The binder covers a largely helical surface of a Streptomyces anti-sigma factor antagonist, where exposed leucines lie among polar and charged side chains and short stretches of loop.

Target sequence: MVRVSGELDIDRAPQLRTTLRGALTDTDGGDIVVDLSGVEFCDSTGLNVLLQARLEAEEKGRAVCLAGPRPQMRQLLELTGAHVLFPVVPLPGRE

Starting binder, an 87-residue minibinder: SMTKLEQKLAKLVKVLDPTLTRVILKAGKEAAKLAKAGLTGKAEVDRLAQSVVDEYGRVSGDADAVRINRDILPNMAKLAVKVAQQD

Backbone model:
């Protein structure tokens, strides 16, 4: 599971991209779950990181799932049509 | 109507880049024309979706951006038609 917090924009997108690519190199892993419950704001730059990770995951037969998207994130997904590309899953239990 | 799509976009104008915004607005105008004419079948929606992809490619000029966004662009066309039908 990959946890993200704060603002997912041009400043934070490169770190998330690196983290997701790292998670996708794990050949033992199943689908990737991105915990968005701490994300207050996401722009198109942040959305593009998720879209790119989805394409890379598909090449390996895996999916990128979203957990806990807040209202602003849900609106962005809905207006761009991206909501049909990412399964939304329940937040996992606390570690 | 275009005003419903424009109202939804106004909430996100701070977060959308100009290229994506232009493509969404163009799709909304075409979707409104299709809805008014009753031309919202699969073939018409598919043609609108392809025109959205083509327009994004033309305006973007960035092959990586096109590849990353390719899957959401048809969904934006379908959403634009759905919004236009709700007018």
């Amino acid at each position: 599971m990959v946890r993200v917090s704060g603002e997912l924009d041009i400043d934070r997108a490169p770190q998330l991209r690196t983290t997701l690519r790292g998670a996708l190199t794990d050949t033992d892993g199943g689908d990737i779950v991105v915990d968005l419950s701490g994300v207050e704001f996401c722009d198109s730059t942040g959305l593009n990181v998720l879209l790119q990770a989805r394409l890379e995951a598909e090449e390996k037969g895996r999916a990128v799932c979203l957990a806990g998207p807040r209202p602003q994130m849900r609106q962005l997904l809905e207006l761009t049509g991206a909501h049909v590309l990412f399964p939304v899953v329940p937040l996992p239990g606390r570690e | 109507s275009m005003t419903k799509l424009e109202q939804k976009l106004a909430k996100l104008v701070k977060v959308l880049d100009p290229t994506l915004t232009r493509v969404i607005l163009k799709a909304g105008k075409e979707a409104a024309k299709l809805a008014k004419a009753g031309l919202t079948g699969k073939a018409e929606v598919d043609r609108l979706a392809q025109s959205v992809v083509d327009e994004y490619g033309r305006v973007s000029g960035d092959a990586d951006a096109v590849r990353i966004n390719r899957d959401i662009l048809p969904n934006m066309a379908k959403l634009a038609v759905k919004v236009a039908q709700q007018d």

The binder meets this surface mainly with its first and fourth helices. Each mutant is made from, and compared with, the best design so far, called the reference. All structures and binding effects here are computed and would need confirming by experiment.

## Mutant 1

Following N69L, how does predicted binding compare with the reference?

Result: It is worse. Binder Asn69, in helix 4, only grazes target Asn48 and Leu51, and the leucine mutant cannot be placed confidently on the target. A polar amide may suit the spot beside Asn48 better than a hydrocarbon.

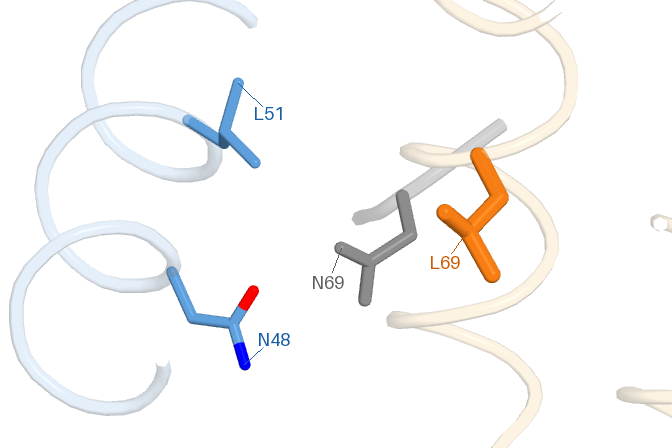
N69L overlaid on the reference pose near target Asn48 and Leu51, with the old side chain gray, the new one orange and target residues blue. The close-ups each come from a single predicted structure, whose polar contacts are dashed; a bond that most other predictions lack is treated as absent in the text.

## Mutant 2

Assume L12K and L20R are introduced. Is binding predicted to drop?

Result: Yes, it is predicted to drop. Binder Leu12, in helix 1, rests against target Gln75 and Leu79, while Leu20, in helix 2, brushes target Thr80. The mutant has no reliable pose. Either new charge could disturb nonpolar packing.

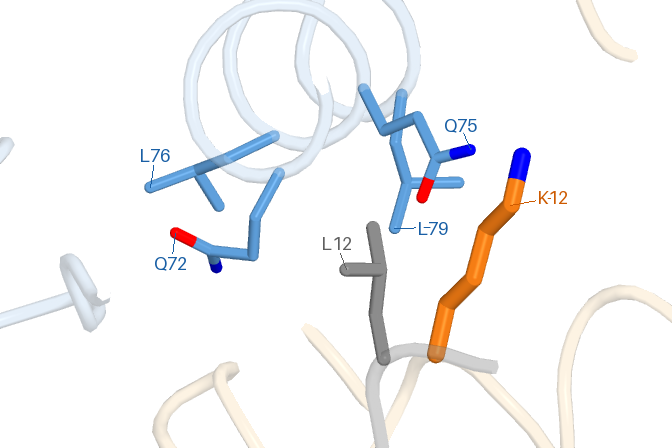
L12K with target Gln72, Gln75, Leu76 and Leu79.

## Mutant 3

Which label fits D71M with M76Q: beneficial, detrimental or neutral?

Result: Detrimental to predicted binding. In helix 4, binder Asp71 forms a salt bridge with target Arg54 and touches Leu85, though it lies near the like-charged Glu58. Binder Met76 leans on target Thr80. The mutant's placement is uncertain, and either losing the charge pair or making position 76 polar could be responsible.

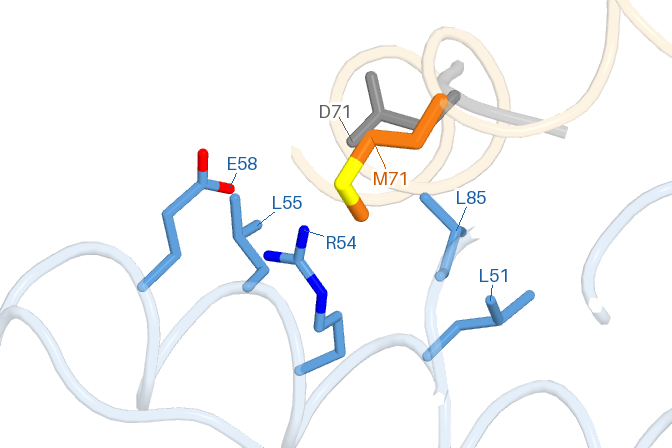
D71M with target Leu51, Arg54, Leu55, Glu58 and Leu85.

## Mutant 4

Does the K11A mutant improve on the reference's predicted binding?

Result: No, it is on a par. Binder Lys11, in helix 1, just reaches target Gln75, and alanine makes no lasting contact. That glancing touch appears to contribute little.

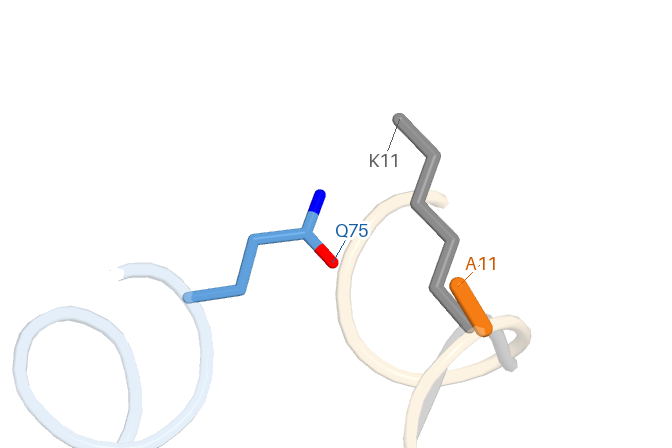
K11A with target Gln75.

## Mutant 5

Following L12F and D71N, how is the binder expected to compare?

Result: It is predicted to bind worse, and its pose is uncertain. Phenylalanine may be too bulky where binder Leu12 meets target Gln75 and Leu79. Asparagine keeps the size of Asp71 but lacks the charge that pairs with target Arg54. The two effects cannot be separated.

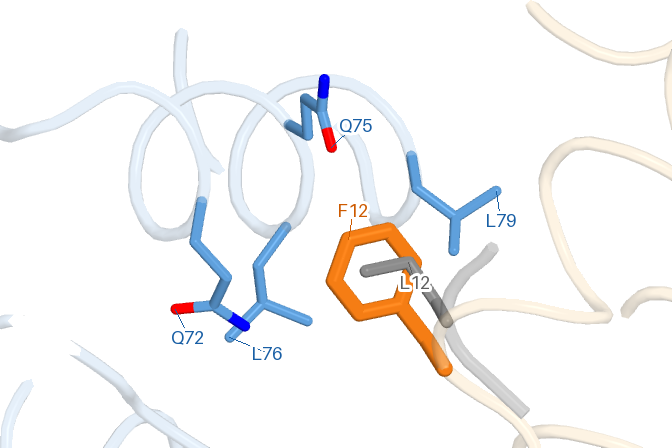
L12F with target Gln72, Gln75, Leu76 and Leu79.

## Mutant 6

Assume I68E is introduced. Is binding predicted to drop?

Result: Yes, a drop is predicted. Binder Ile68, in helix 4, nestles against target Asn48, Leu51 and Gln52. With glutamate no dependable pose emerges, perhaps because burying a carboxylate against Leu51 is costly.

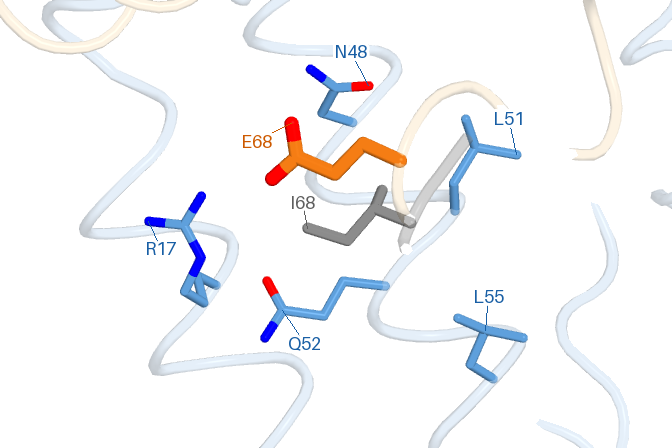
I68E overlaid on the reference pose near target Asn48, Leu51 and Gln52.

## Mutant 7

Is I68K predicted to be beneficial, detrimental or neutral?

Result: Detrimental. Lysine also leaves the pose unresolved. Since both charges fare worse, the site formed by target Asn48, Leu51 and Gln52 probably favors isoleucine's nonpolar, branched shape.

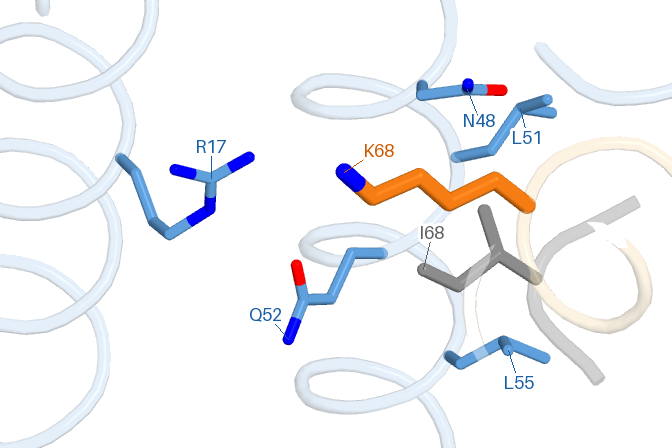
I68K overlaid on the reference pose near target Asn48, Leu51 and Gln52.

## Mutant 8

Compared with the reference, does A80M improve predicted binding?

Result: Yes, greatly, and this mutant becomes the reference. Neither alanine nor methionine at this helix 4 position touches the target steadily, although binder Val15 gains a contact with target Leu76. The contacts hardly explain so large a gain. Methionine may adjust the binder's internal packing.

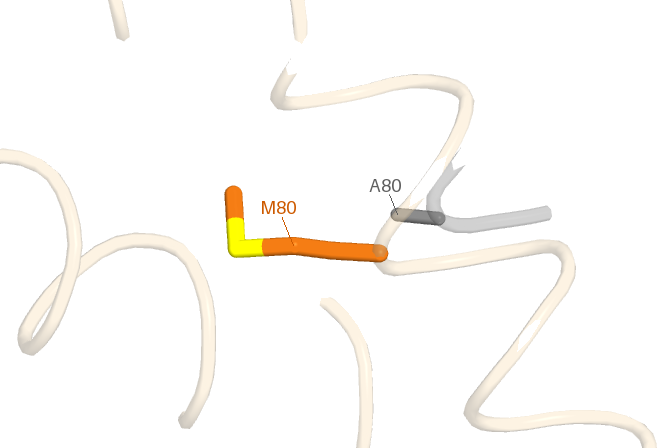
A80M, with no target residue close enough to draw.

## Mutant 9

Following D64E, how does predicted binding compare?

Result: It is comparable, so the substitution is not kept. Binder Asp64, in helix 4, has no consistent target contact, and the longer glutamate only skims target Gln52.

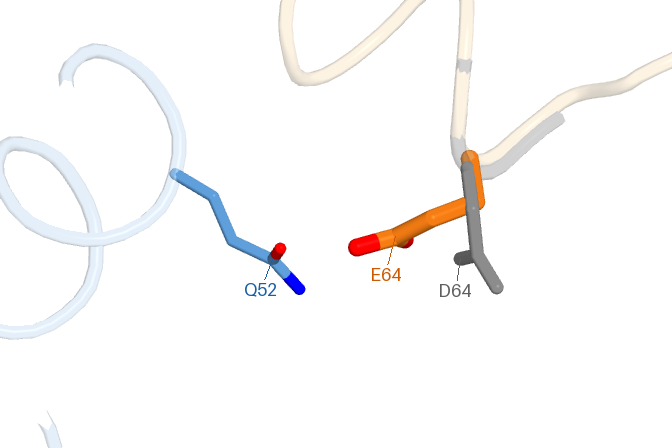
D64E with target Gln52.

## Mutant 10

Assume L16H is introduced. Is binding predicted to drop?

Result: Yes, it is predicted to drop sharply. Binder Leu16, in the loop after helix 1, lightly touches target Ser44, and the histidine mutant has no trustworthy pose. So faint a contact explains little, but leucine may help shape the loop.

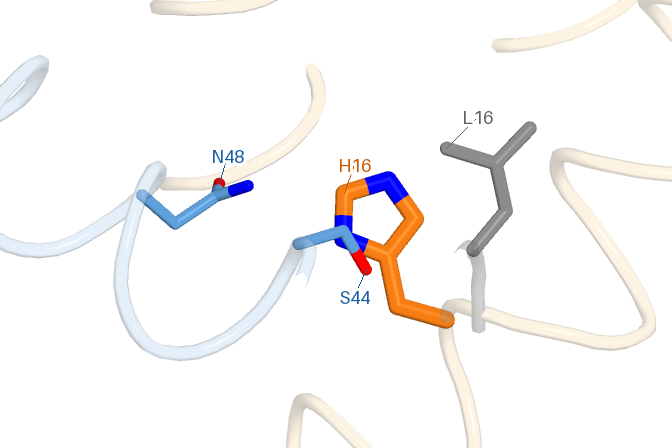
L16H overlaid on the reference pose near target Ser44 and Asn48.

## Mutant 11

Which label fits D64E with D71E: beneficial, detrimental or neutral?

Result: Beneficial to predicted binding, and both carry forward. Binder Glu64 now hydrogen-bonds to target Gln52. Glu71 keeps the salt bridge with target Arg54 while trading contact with Leu85 for Leu55. Binder Asn75 loses its hydrogen bond to the backbone of target Gly81. As D64E alone is neutral, the longer acid at 71 probably matters, by itself or together with Glu64.

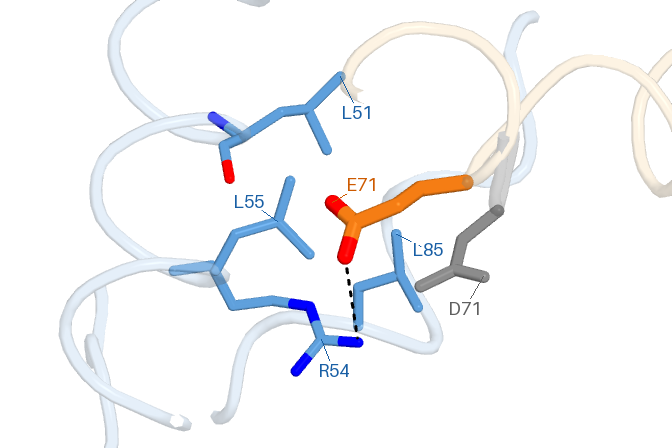
D71E with target Leu51, Arg54, Leu55 and Leu85.

## Mutant 12

Do Q7K and Q85K improve on the reference's predicted binding?

Result: No, it is much the same. These binder positions, in helices 1 and 4, make no steady target contact before or after, so the added charges seem to have no partner.

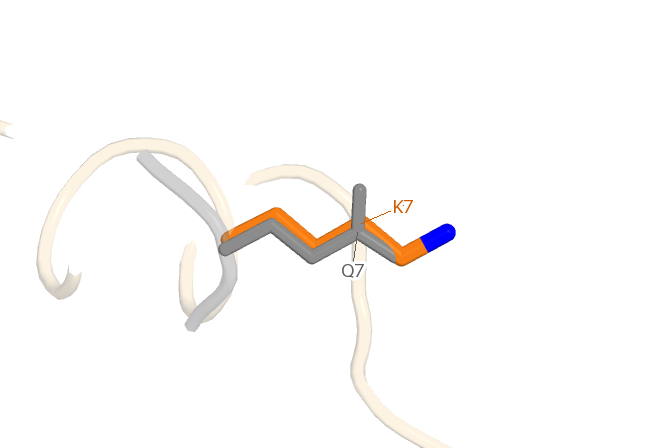
Q7K, with no target residue near enough to show.

## Mutant 13

Following N69T and E71T, how is the binder expected to compare?

Result: It is predicted to bind far worse, with no convincing pose. In the reference, binder Asn69 hydrogen-bonds to target Asn48, and Glu71 pairs with target Arg54 and touches Leu55. Short, uncharged threonine probably replaces neither well and is less suited to a helix, but the blame cannot be divided.

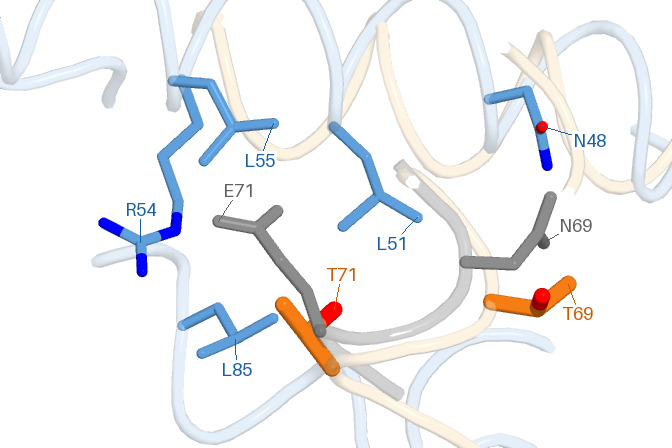
E71T and N69T overlaid on the reference pose near target Asn48, Leu51, Arg54 and Leu55.

## Mutant 14

Assume D17E and M76N are introduced. Is binding predicted to drop?

Result: Yes, a steep fall is predicted, and the pose becomes unreliable. Binder Asp17, in the loop, hydrogen-bonds to target Ser44 through both backbone and side chain, while Met76 lies against target Thr80. Glutamate may overreach, or the short, polar asparagine may pack poorly.

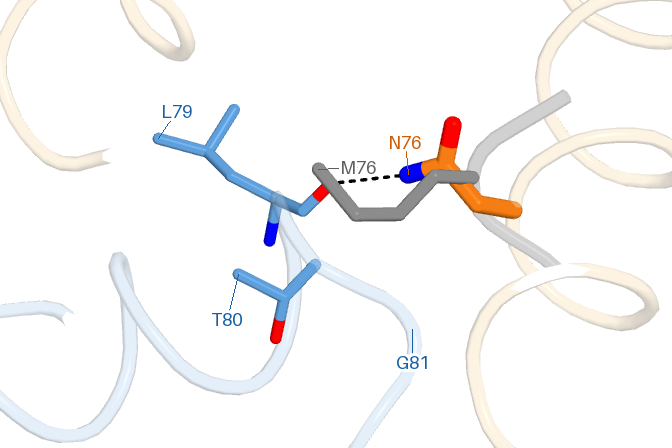
M76N with target Leu79, Thr80 and Gly81.

## Mutant 15

Is L12V with L16F predicted to be beneficial, detrimental or neutral?

Result: Strongly detrimental. Binder Val12 retains the contact with target Leu79, Phe16 presses against target Ser44 and Thr80, and binder Ile72 also reaches Thr80. These added contacts do not explain the decline. Together with L16H, it hints that rings fit badly at 16, though the smaller valine could also contribute.

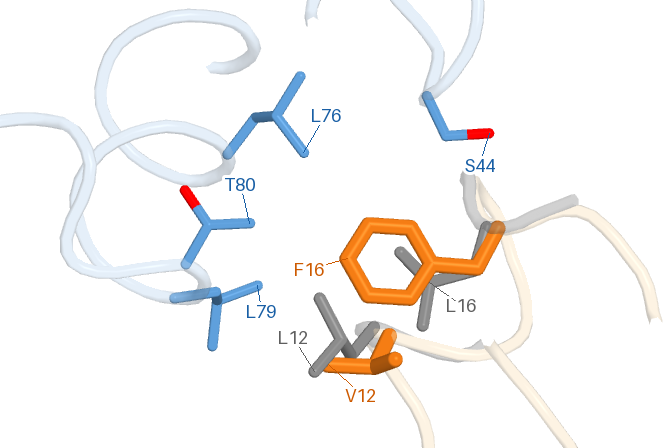
L16F and L12V with target Ser44, Leu76, Leu79 and Thr80.

## Mutant 16

Does the E30Q mutant have improved predicted binding?

Result: No, it stays level. Neither side chain at this position in binder helix 2 engages the target, so removing the charge seems immaterial.

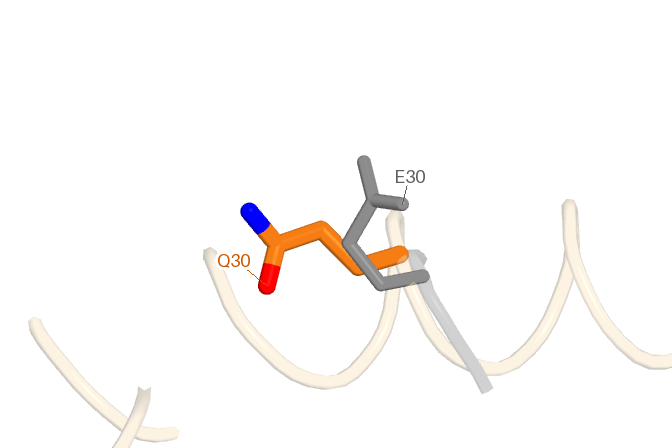
E30Q, with no target residue within drawing range.

## Mutant 17

Following K8Y, how does predicted binding compare with the reference?

Result: It is better, and this mutant becomes the reference. Binder Lys8, in helix 1, lies against target Leu79. Tyrosine keeps that contact and adds a hydrogen bond to Leu79's backbone, so a ring tipped with a hydroxyl appears to suit both parts of that residue. Binder Lys11 also meets target Leu79, Glu71 shifts from target Leu55 back to Leu85, and Asn75 regains its bond to target Gly81.

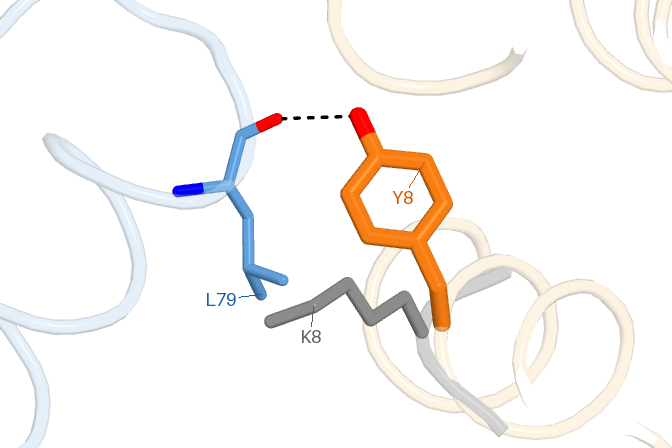
K8Y with target Leu79.

## Mutant 18

Assume L79S is introduced in the binder. Is binding predicted to drop?

Result: No, it is predicted to hold steady, and the reference stands. The binder's own Leu79, in helix 4, only skirts target Glu78, Leu79, Thr80 and Gly81. Serine gives up these marginal contacts at little apparent cost.

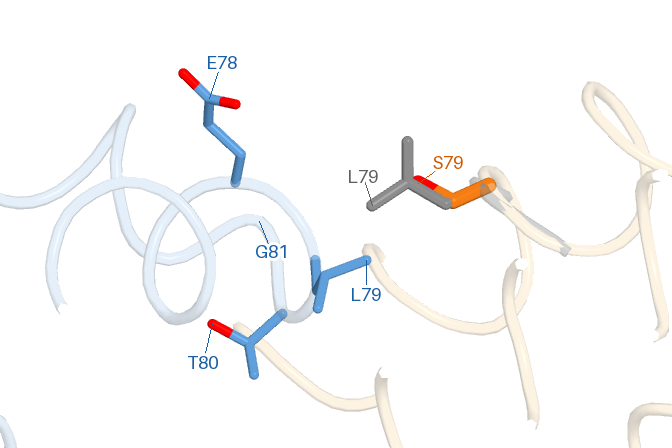
Binder L79S with target Glu78, Leu79, Thr80 and Gly81.

## What the predictions favor

The best design carries K8Y, D64E, D71E and A80M. It has a confidently modelled interface and is predicted to bind far better than the starting binder.

Final sequence: SMTKLEQYLAKLVKVLDPTLTRVILKAGKEAAKLAKAGLTGKAEVDRLAQSVVDEYGRVSGDAEAVRINREILPNMAKLMVKVAQQD

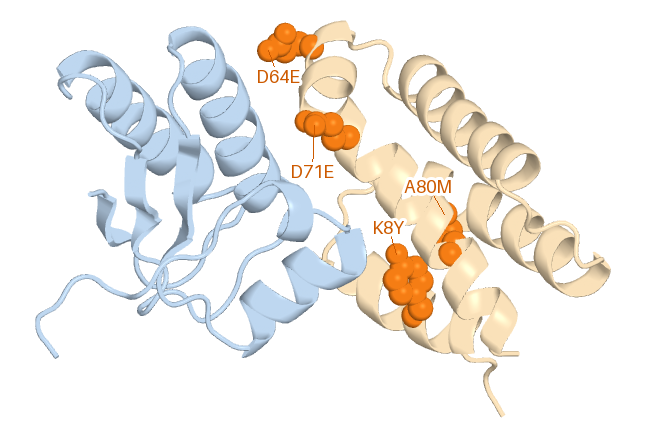
The final complex, with the target pale blue, the binder pale orange and the side chains that differ from the start as orange spheres.

The predictions favor a nonpolar center edged with well-placed polar groups. Binder Ile68 and Ile72 cover target Leu51, Met76 meets target Thr80, and Tyr8, Lys11 and Leu12 gather around target Leu79, with the tyrosine also bonding to its backbone. Binder Val15 lies against target Phe41, Asp43 and Leu76, and joins Asp17 in hydrogen-bonding to target Ser44.

Target Arg54 appears to want an acid at binder position 71, with glutamate favored when paired with Glu64. Asparagines at binder positions 69 and 75 supply hydrogen bonds to target Asn48 and the Gly81 backbone. Away from direct contact, methionine is strongly favored over alanine at 80, and leucine is worth keeping at 16.

The predictions argue against charge at binder position 68, leucine at 69 and histidine at 16. Evidence from paired substitutions also cautions, less firmly, against replacing Leu12 or Asp17, placing phenylalanine at 16, removing the acid at 71 or making 76 polar. Binder positions 7, 11, 30, 79 and 85 tolerate the substitutions tried, without predicted gain.